# A Minibinder for a Bacterial J Domain-Containing Protein

A phenylalanine near the C terminus of the target, a bacterial J domain-containing protein, lies among aromatic and aliphatic side chains bordered by lysines. An 84-residue helical minibinder is modelled against this surface.

Target sequence: MKLPENRSPSREEVEWARKFLGLGQCATLSEIKRAFHNLAKRYHPDKCTEEKEKCEEKMRELNKAYEIILLFLAGYRYCFDAKTAQEEQWDQWKQRFFEDFII

Starting binder: STLEELLRLIDGGDTDAIRDFSREKYDELLGSADDGELQDLIMDVLFDTDFVVEFAQIEGGPDKAYLRAMELIKEKARRVLRNN

Structure prediction before any mutation:
Amino acid sequence: MKLPENRSPSREEVEWARKFLGLGQCATLSEIKRAFHNLAKRYHPDKCTEEKEKCEEKMRELNKAYEIILLFLAGYRYCFDAKTAQEEQWDQWKQRFFEDFII
Amino acid sequence: STLEELLRLIDGGDTDAIRDFSREKYDELLGSADDGELQDLIMDVLFDTDFVVEFAQIEGGPDKAYLRAMELIKEKARRVLRNN
Repeated sequence: MKLPENRSPSREEVEWARKFLGLGQCATLSEIKRAFHNLAKRYHPDKCTEEKEKCEEKMRELNKAYEIILLFLAGYRYCFDAKTAQEEQWDQWKQRFFEDFII
Repeated sequence: STLEELLRLIDGGDTDAIRDFSREKYDELLGSADDGELQDLIMDVLFDTDFVVEFAQIEGGPDKAYLRAMELIKEKARRVLRNN
């Protein structure tokens, strides 16, 4: 099992993952999830209509794109002025984020 | 069934077991010849589960948001079971 390195992805990595998933400059979490599902269904070895080796490469790239997006979303940090209660805002954002994502 | 086992695993609280099961079953269903609406609903729950566990691991482990998310996932799984 490979665990992702706990780091912030670079701007270039995020841009690559966005383009690979076919997302616009702005995307909802539902759009991100749907993009992943559609590509995974298309390139899964048992469903692949293209050359097998190409589909295997696409699946590897898809999993990498997922890791990059996950690191981007989970590792994102907000910069606020010194008077801001950053931890409280982050907790509230996470709760809303999960509620919107899971529904 | 898959969702019944997932519910038991979530109640058990072992995040590694939850993640491993969710990933294994998602991939199994993805390769299945069955591609109906029920299959998609099950895969959606499994994806959500994996995402929440991985998110929590990046953030330093389970917290209040994780526990809330897991309750939401259980509610979603139960809804799928009731309606199908």

Nothing here is measured in a laboratory: every structure and every effect is computed. Each mutant is built on the current lead, initially the starting binder, and compared with it. All edits are in the binder.

## p.Asp48Glu

Modeling suggests that, upon p.Asp48Glu, the binder loses much of its affinity. In helix 3, Asp48 forms a salt bridge with target Lys33 and rests against target Phe101 and Ile102. Glutamate keeps the charge, yet the mutant cannot be placed reliably, so its extra methylene may not fit.

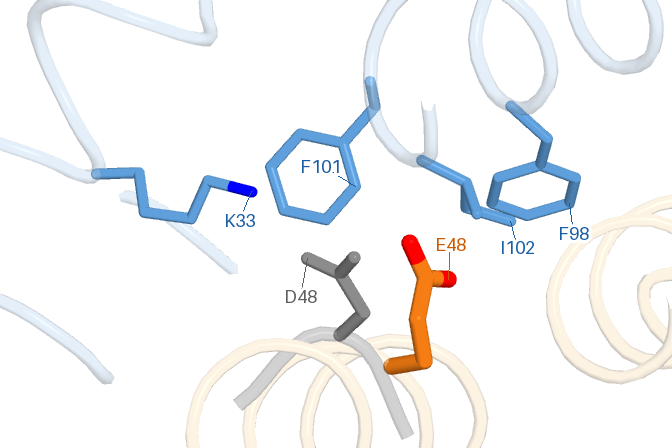
p.Asp48Glu overlaid on the earlier pose near target Lys33, Phe101 and Ile102, with the old side chain gray, the new one orange and target residues blue. In every panel, a dashed line is a polar contact in that particular model; a bond that most other predictions lack is treated as absent in the text.

## p.Ala65His

In the p.Ala65His mutant, predicted recognition of the target is intact. Ala65, in helix 4, touches target Lys94, Gln95 and Phe98. Histidine trades Gln95 for a hydrogen bond to target Asp91, while binder Arg68 loses its salt bridge to target Glu99. These changes may cancel, and alanine stays.

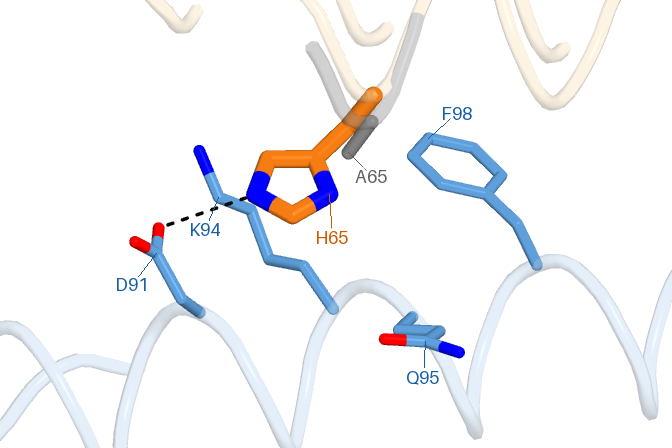
p.Ala65His beside target Asp91, Lys94, Gln95 and Phe98.

## p.Phe51His

According to the prediction, p.Phe51His makes the binder worse at holding the target. Phe51, in helix 3, nestles among target Tyr66, Leu70, Leu73, Phe97 and Phe101. Histidine keeps Tyr66 and Phe101 and reaches Met1 but releases the rest, and binder Asp50 loses its hydrogen bond to Tyr66. A smaller, polar ring probably suits this hydrophobic hollow poorly.

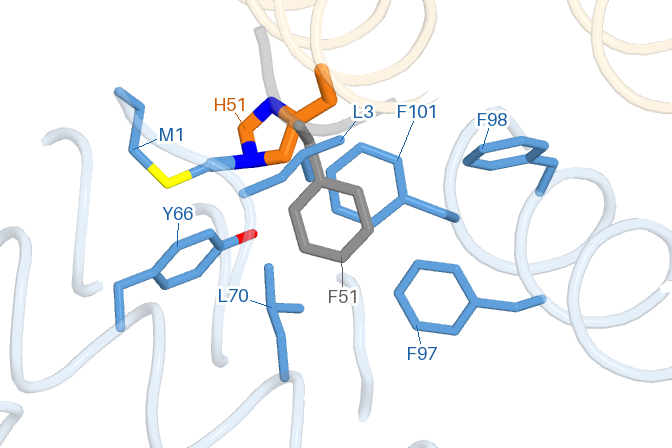
p.Phe51His with target Met1, Tyr66, Leu70, Phe97 and Phe101.

## p.Asp48Asn

With p.Asp48Asn, modelled affinity falls sharply. Asparagine matches aspartate in size but cannot form the salt bridge to target Lys33, and no dependable complex emerges. The missing charge may matter in this background.

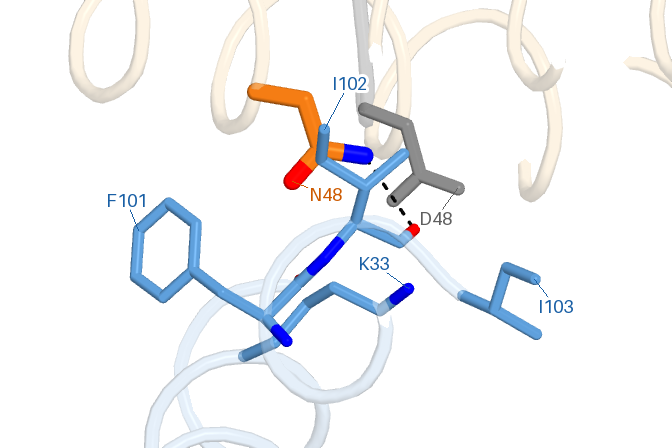
p.Asp48Asn near target Lys33, Phe101, Ile102 and Ile103.

## p.Phe47Glu

Recognition is predicted to be far poorer in the p.Phe47Glu mutant. Phe47, in helix 3, lies against target Lys33, Phe36, Tyr66 and Phe101. Glutamate leaves the binding mode unresolved, plausibly because it puts a charge, costly to bury, among aromatic rings.

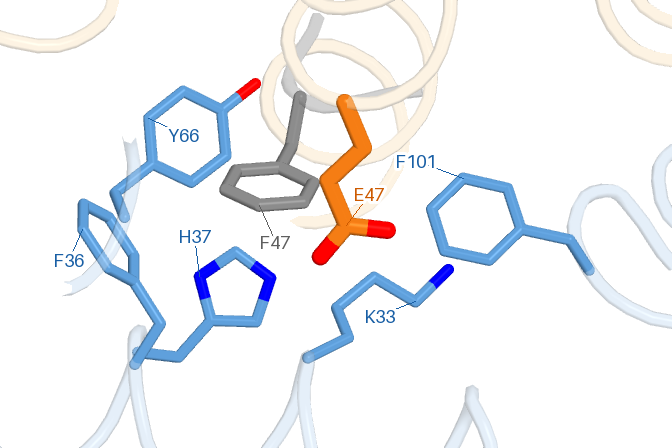
p.Phe47Glu superimposed on the earlier pose, with target Lys33, Phe36, Tyr66 and Phe101.

## p.Asp48Asn, p.Thr49Ala and p.Glu54Arg

Together, p.Asp48Asn, p.Thr49Ala and p.Glu54Arg are predicted to make the binder better at holding the target. All lie in helix 3. Asn48 hydrogen-bonds to target Lys33 and the Ile102 backbone while staying against Phe101 and Ile102. Arg54 keeps the contact that glutamate makes with target Leu70 and adds a salt bridge to target Glu67. Position 49 has no lasting contact in either form.

Since p.Asp48Asn alone is strongly unfavorable, its effect appears to depend on its companions, and no single edit can take the credit. This mutant becomes the current lead.

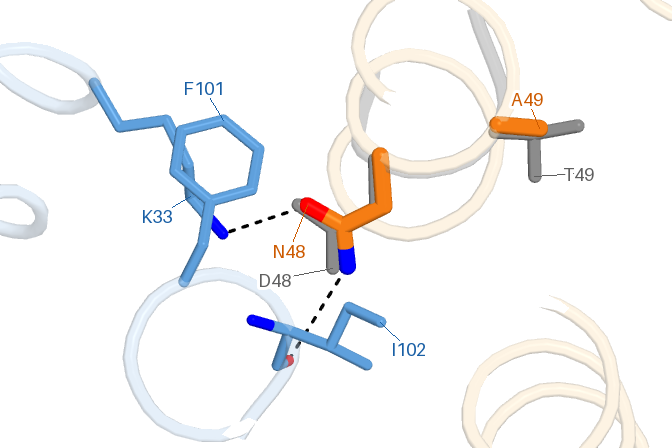
p.Asp48Asn and p.Thr49Ala, with target Lys33, Phe101 and Ile102.

## p.Asn48Tyr, p.Arg54Val and p.Tyr66Gln

Modeling suggests that p.Asn48Tyr, p.Arg54Val and p.Tyr66Gln jointly cost affinity. Tyr48 gives up asparagine's hydrogen bonds and shifts to target Phe98. Val54 leaves target Glu67 and Leu70 for Pro4. The binder's own residue 66, in helix 4, moves from grazing Phe98 to leaning on it. Binder Phe51 and Ile58 also shed hydrophobic contacts, suggesting a broad rearrangement that cannot be assigned to one edit.

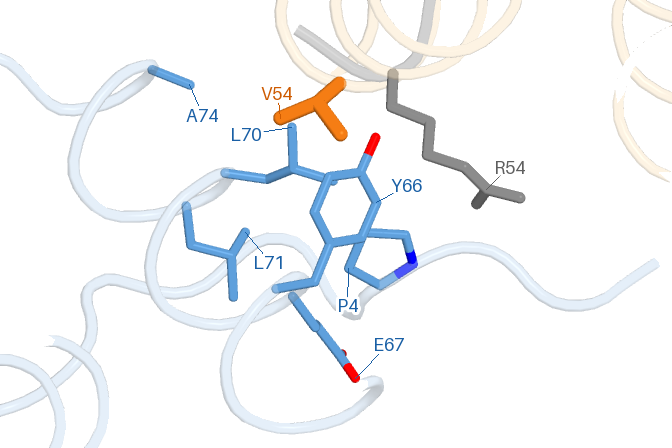
p.Arg54Val with target Pro4, Tyr66, Glu67 and Leu70.

## p.Phe55Ser

In the p.Phe55Ser mutant, computed recognition is much poorer. Phe55, in helix 3, spans target Leu73, Ala74, Lys94, Phe97 and Phe98. A small, polar serine presumably leaves this space empty, and the binder finds no convincing placement.

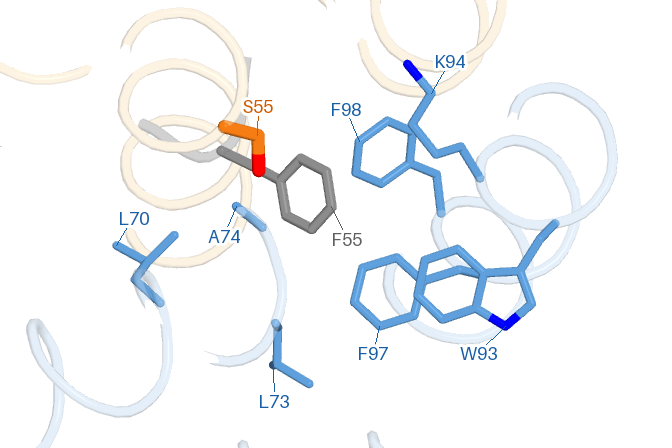
p.Phe55Ser overlaid on the earlier pose, with target Leu73, Ala74, Lys94, Phe97 and Phe98.

## p.Asp50Phe, p.Phe51Met and p.Asp63Met

According to the prediction, combining p.Asp50Phe, p.Phe51Met and p.Asp63Met greatly weakens the binder's hold. The edits remove the hydrogen bond from Asp50 to target Tyr66, the ring of Phe51, and the salt bridge from loop residue Asp63 to target Lys94. Asp63 also sits near the like-charged target Asp91. No reliable complex remains to show which change matters most.

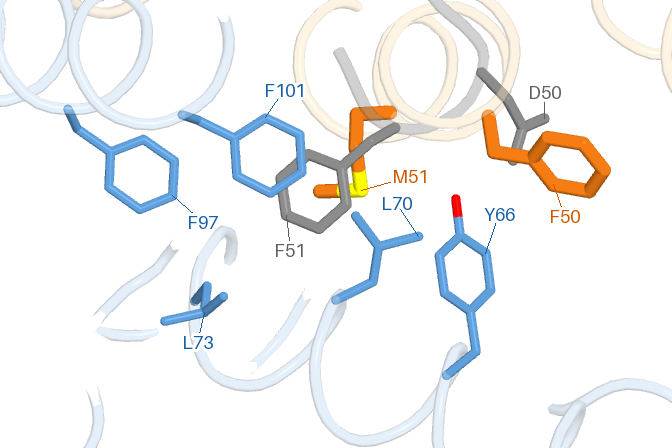
p.Phe51Met and p.Asp50Phe laid onto the earlier pose, with target Tyr66, Leu70, Leu73, Phe97 and Phe101.

## p.Gly31Ser

Upon p.Gly31Ser, the modelled binder loses affinity. Gly31, at the end of helix 2, only brushes target His44, Asp46 and Lys47, and serine still brushes His44 and Asp46. The contacts explain little, although glycine may permit a backbone turn that serine resists.

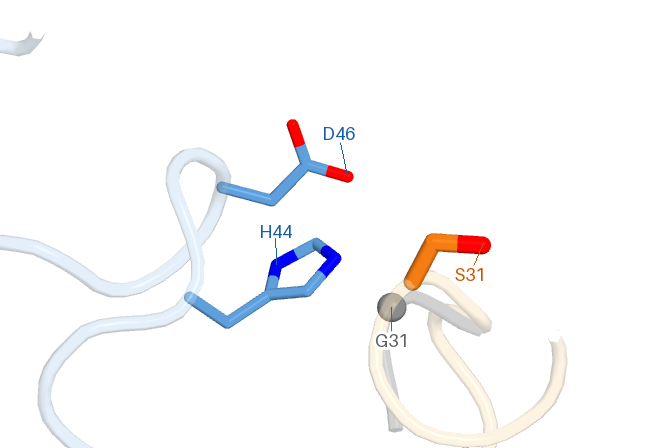
p.Gly31Ser near target His44 and Asp46.

## p.Glu59Thr

Predicted recognition is better in the p.Glu59Thr mutant. Glu59, late in helix 3, touches target Ala74, hydrogen-bonds to Trp90 and forms a salt bridge with Lys94. Threonine retains only Ala74, so the contacts do not account for the gain. Exposed polar pairings may be worth little here. The edit joins the current lead.

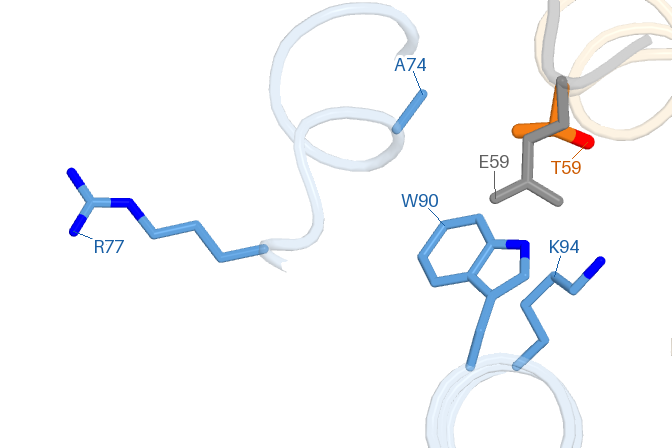
p.Glu59Thr with target Ala74, Arg77, Trp90 and Lys94.

## p.Asn48Tyr

The prediction has p.Asn48Tyr making the binder far worse at holding the target. Like asparagine, tyrosine meets target Phe101 and Ile102, and it also lies against Lys33 and hydrogen-bonds to the Phe101 backbone. Binder Arg54, however, loses touch with target Tyr66. Despite its added contacts, the bulky ring may disturb the seating of helix 3.

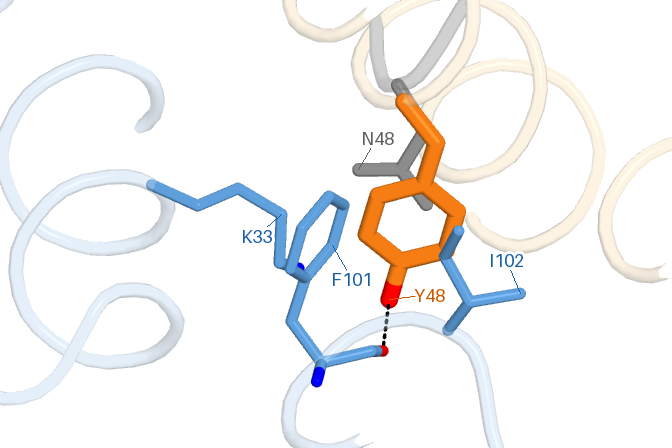
p.Asn48Tyr beside target Lys33, Phe101 and Ile102.

## p.Ile58Lys

Modeling indicates a large loss of affinity upon p.Ile58Lys. Ile58, in helix 3, covers target Pro4, Leu70, Leu71 and Ala74, and its backbone hydrogen-bonds to Asn6. With lysine the placement becomes uncertain, probably because a flexible, charged side chain is ill suited to this nonpolar patch.

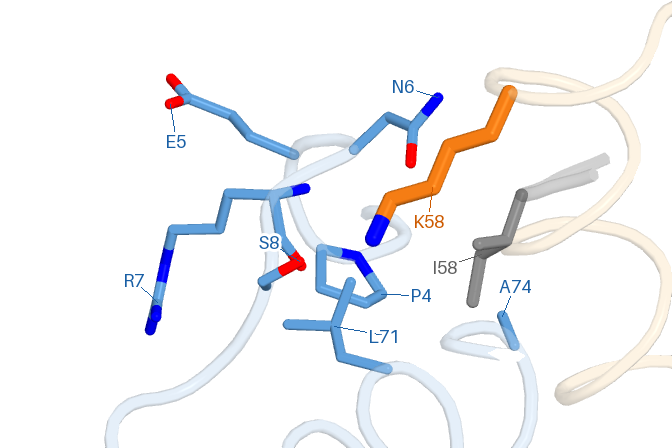
p.Ile58Lys superimposed on the earlier pose, with target Pro4, Asn6, Leu71 and Ala74.

## p.Thr2Ile

In the p.Thr2Ile mutant, recognition is expected to be poorer. Neither residue, at the start of helix 1, makes a persistent contact with the target, so the interface offers no explanation.

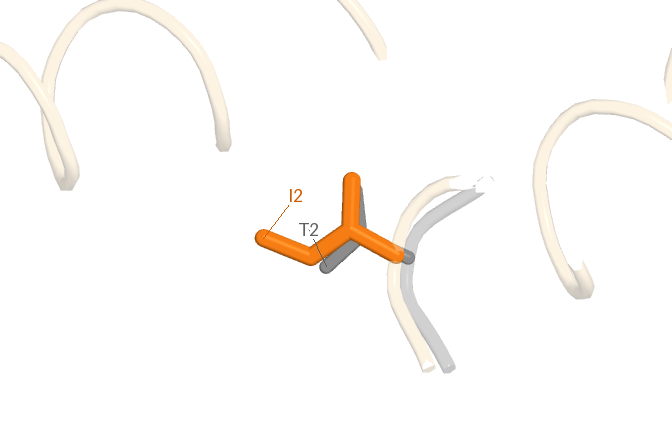
p.Thr2Ile, with no target residue near enough to draw.

## p.Leu30Ala

According to the prediction, p.Leu30Ala improves the binder's hold. Leu30, in helix 2, lies against target Ala40, Lys41 and His44. Alanine lets go of His44 but gains a backbone hydrogen bond to target Lys47. Binder Tyr26 now reaches Ala40, while Thr59 leaves target Ala74. The smaller side chain may let helix 2 settle closer, and the edit enters the current lead.

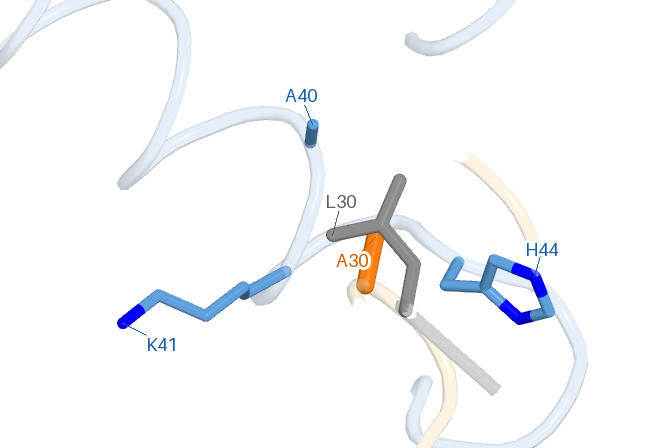
p.Leu30Ala with target Ala40, Lys41 and His44.

## p.Met43Ile, p.Asn48Ala and p.Phe55Ser

Modelled affinity drops steeply with p.Met43Ile, p.Asn48Ala and p.Phe55Ser. Residue 43, in helix 3, moves from target Lys41 to His37. Ala48 loses asparagine's hydrogen bonds and merely skims target Phe101 and Ile102. Ser55 keeps only target Phe98 from the broad patch that phenylalanine covers, and binder Ala30 disengages. Given its earlier effect alone, p.Phe55Ser could suffice, but the others may contribute.

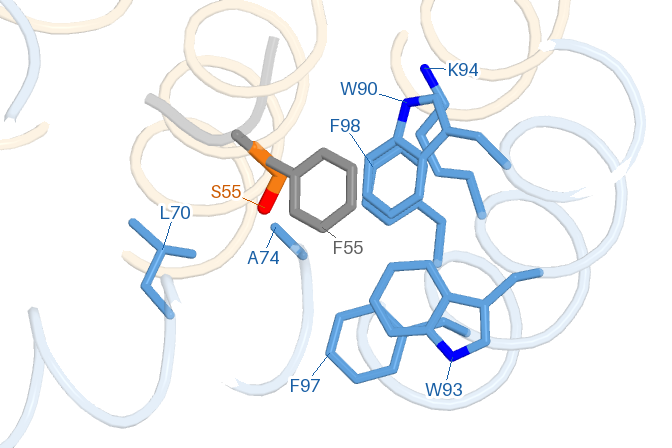
p.Phe55Ser with target Leu70, Ala74, Trp93, Lys94, Phe97 and Phe98.

## p.Asp35Lys

Computed recognition is essentially unchanged in the p.Asp35Lys mutant. Loop residue Asp35 forms a salt bridge with target Lys41, whereas lysine finds no steady partner. That bridge seems dispensable, perhaps because binder Asp40 can also pair with Lys41. The current lead keeps aspartate.

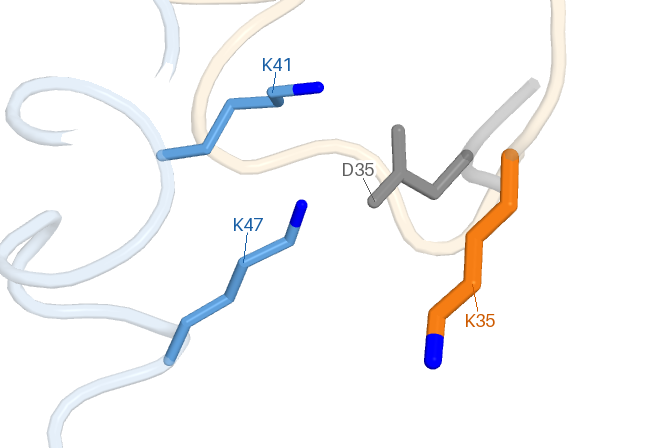
p.Asp35Lys near target Lys41 and Lys47.

## p.Tyr26Gly

According to the prediction, p.Tyr26Gly leaves the binder much worse at holding the target. Tyr26, in helix 2, rests on target Phe36, His37 and Ala40 and hydrogen-bonds to His37. Glycine keeps none of this and may also destabilize the helix. A new salt bridge from binder Asp35 to target Lys47 does not appear to compensate.

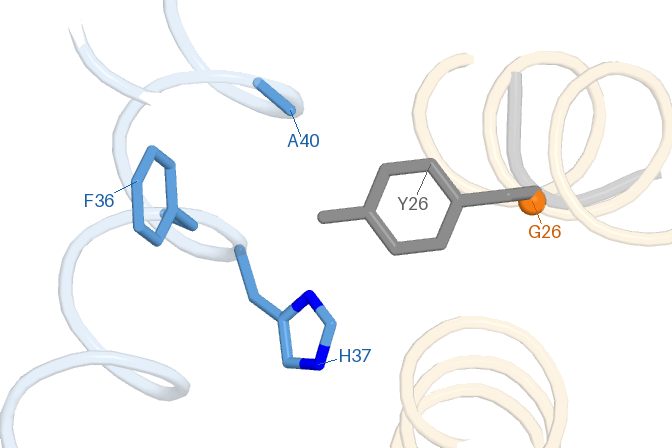
p.Tyr26Gly with target Phe36, His37 and Ala40.

## The resulting design

The best design carries p.Leu30Ala, p.Asp48Asn, p.Thr49Ala, p.Glu54Arg and p.Glu59Thr. It is predicted to bind far better than the starting binder, and its interface is modelled with confidence.

Final binder: STLEELLRLIDGGDTDAIRDFSREKYDELAGSADDGELQDLIMDVLFNADFVVRFAQITGGPDKAYLRAMELIKEKARRVLRNN

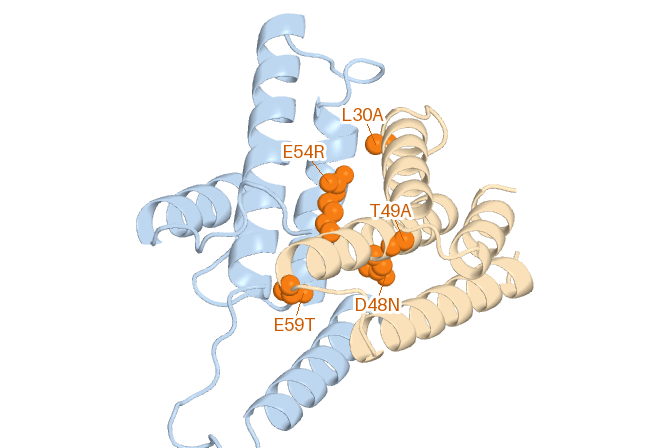
The final complex, with the target pale blue, the binder pale orange and side chains that differ from the start as orange spheres.

## What the target asks of a binder

The predictions favor a hydrophobic stripe along binder helix 3, with Phe47, Phe51, Phe55 and Ile58 covering the target surface around Phe36, Tyr66, Leu70, Phe97, Phe98 and Phe101. In helix 2, they favor Tyr26 against target His37, with small residues at positions 30 and 31.

Binder position 48, beside target Lys33 and Ile102, appears to need a compact polar side chain: aspartate in the starting background, or asparagine when Ala49 and Arg54 accompany it. Arg54 ends up against target Tyr66 and Leu70, without the Glu67 salt bridge it first shows. At the margins, threonine is preferred to glutamate at position 59, and positions 35 and 65 tolerate the substitutions tried.

The predictions disfavor polar or charged replacements in the stripe, removal of the Tyr26 ring and longer side chains at position 48. Added contacts do not guarantee better predicted binding, and a peripheral salt bridge can be expendable.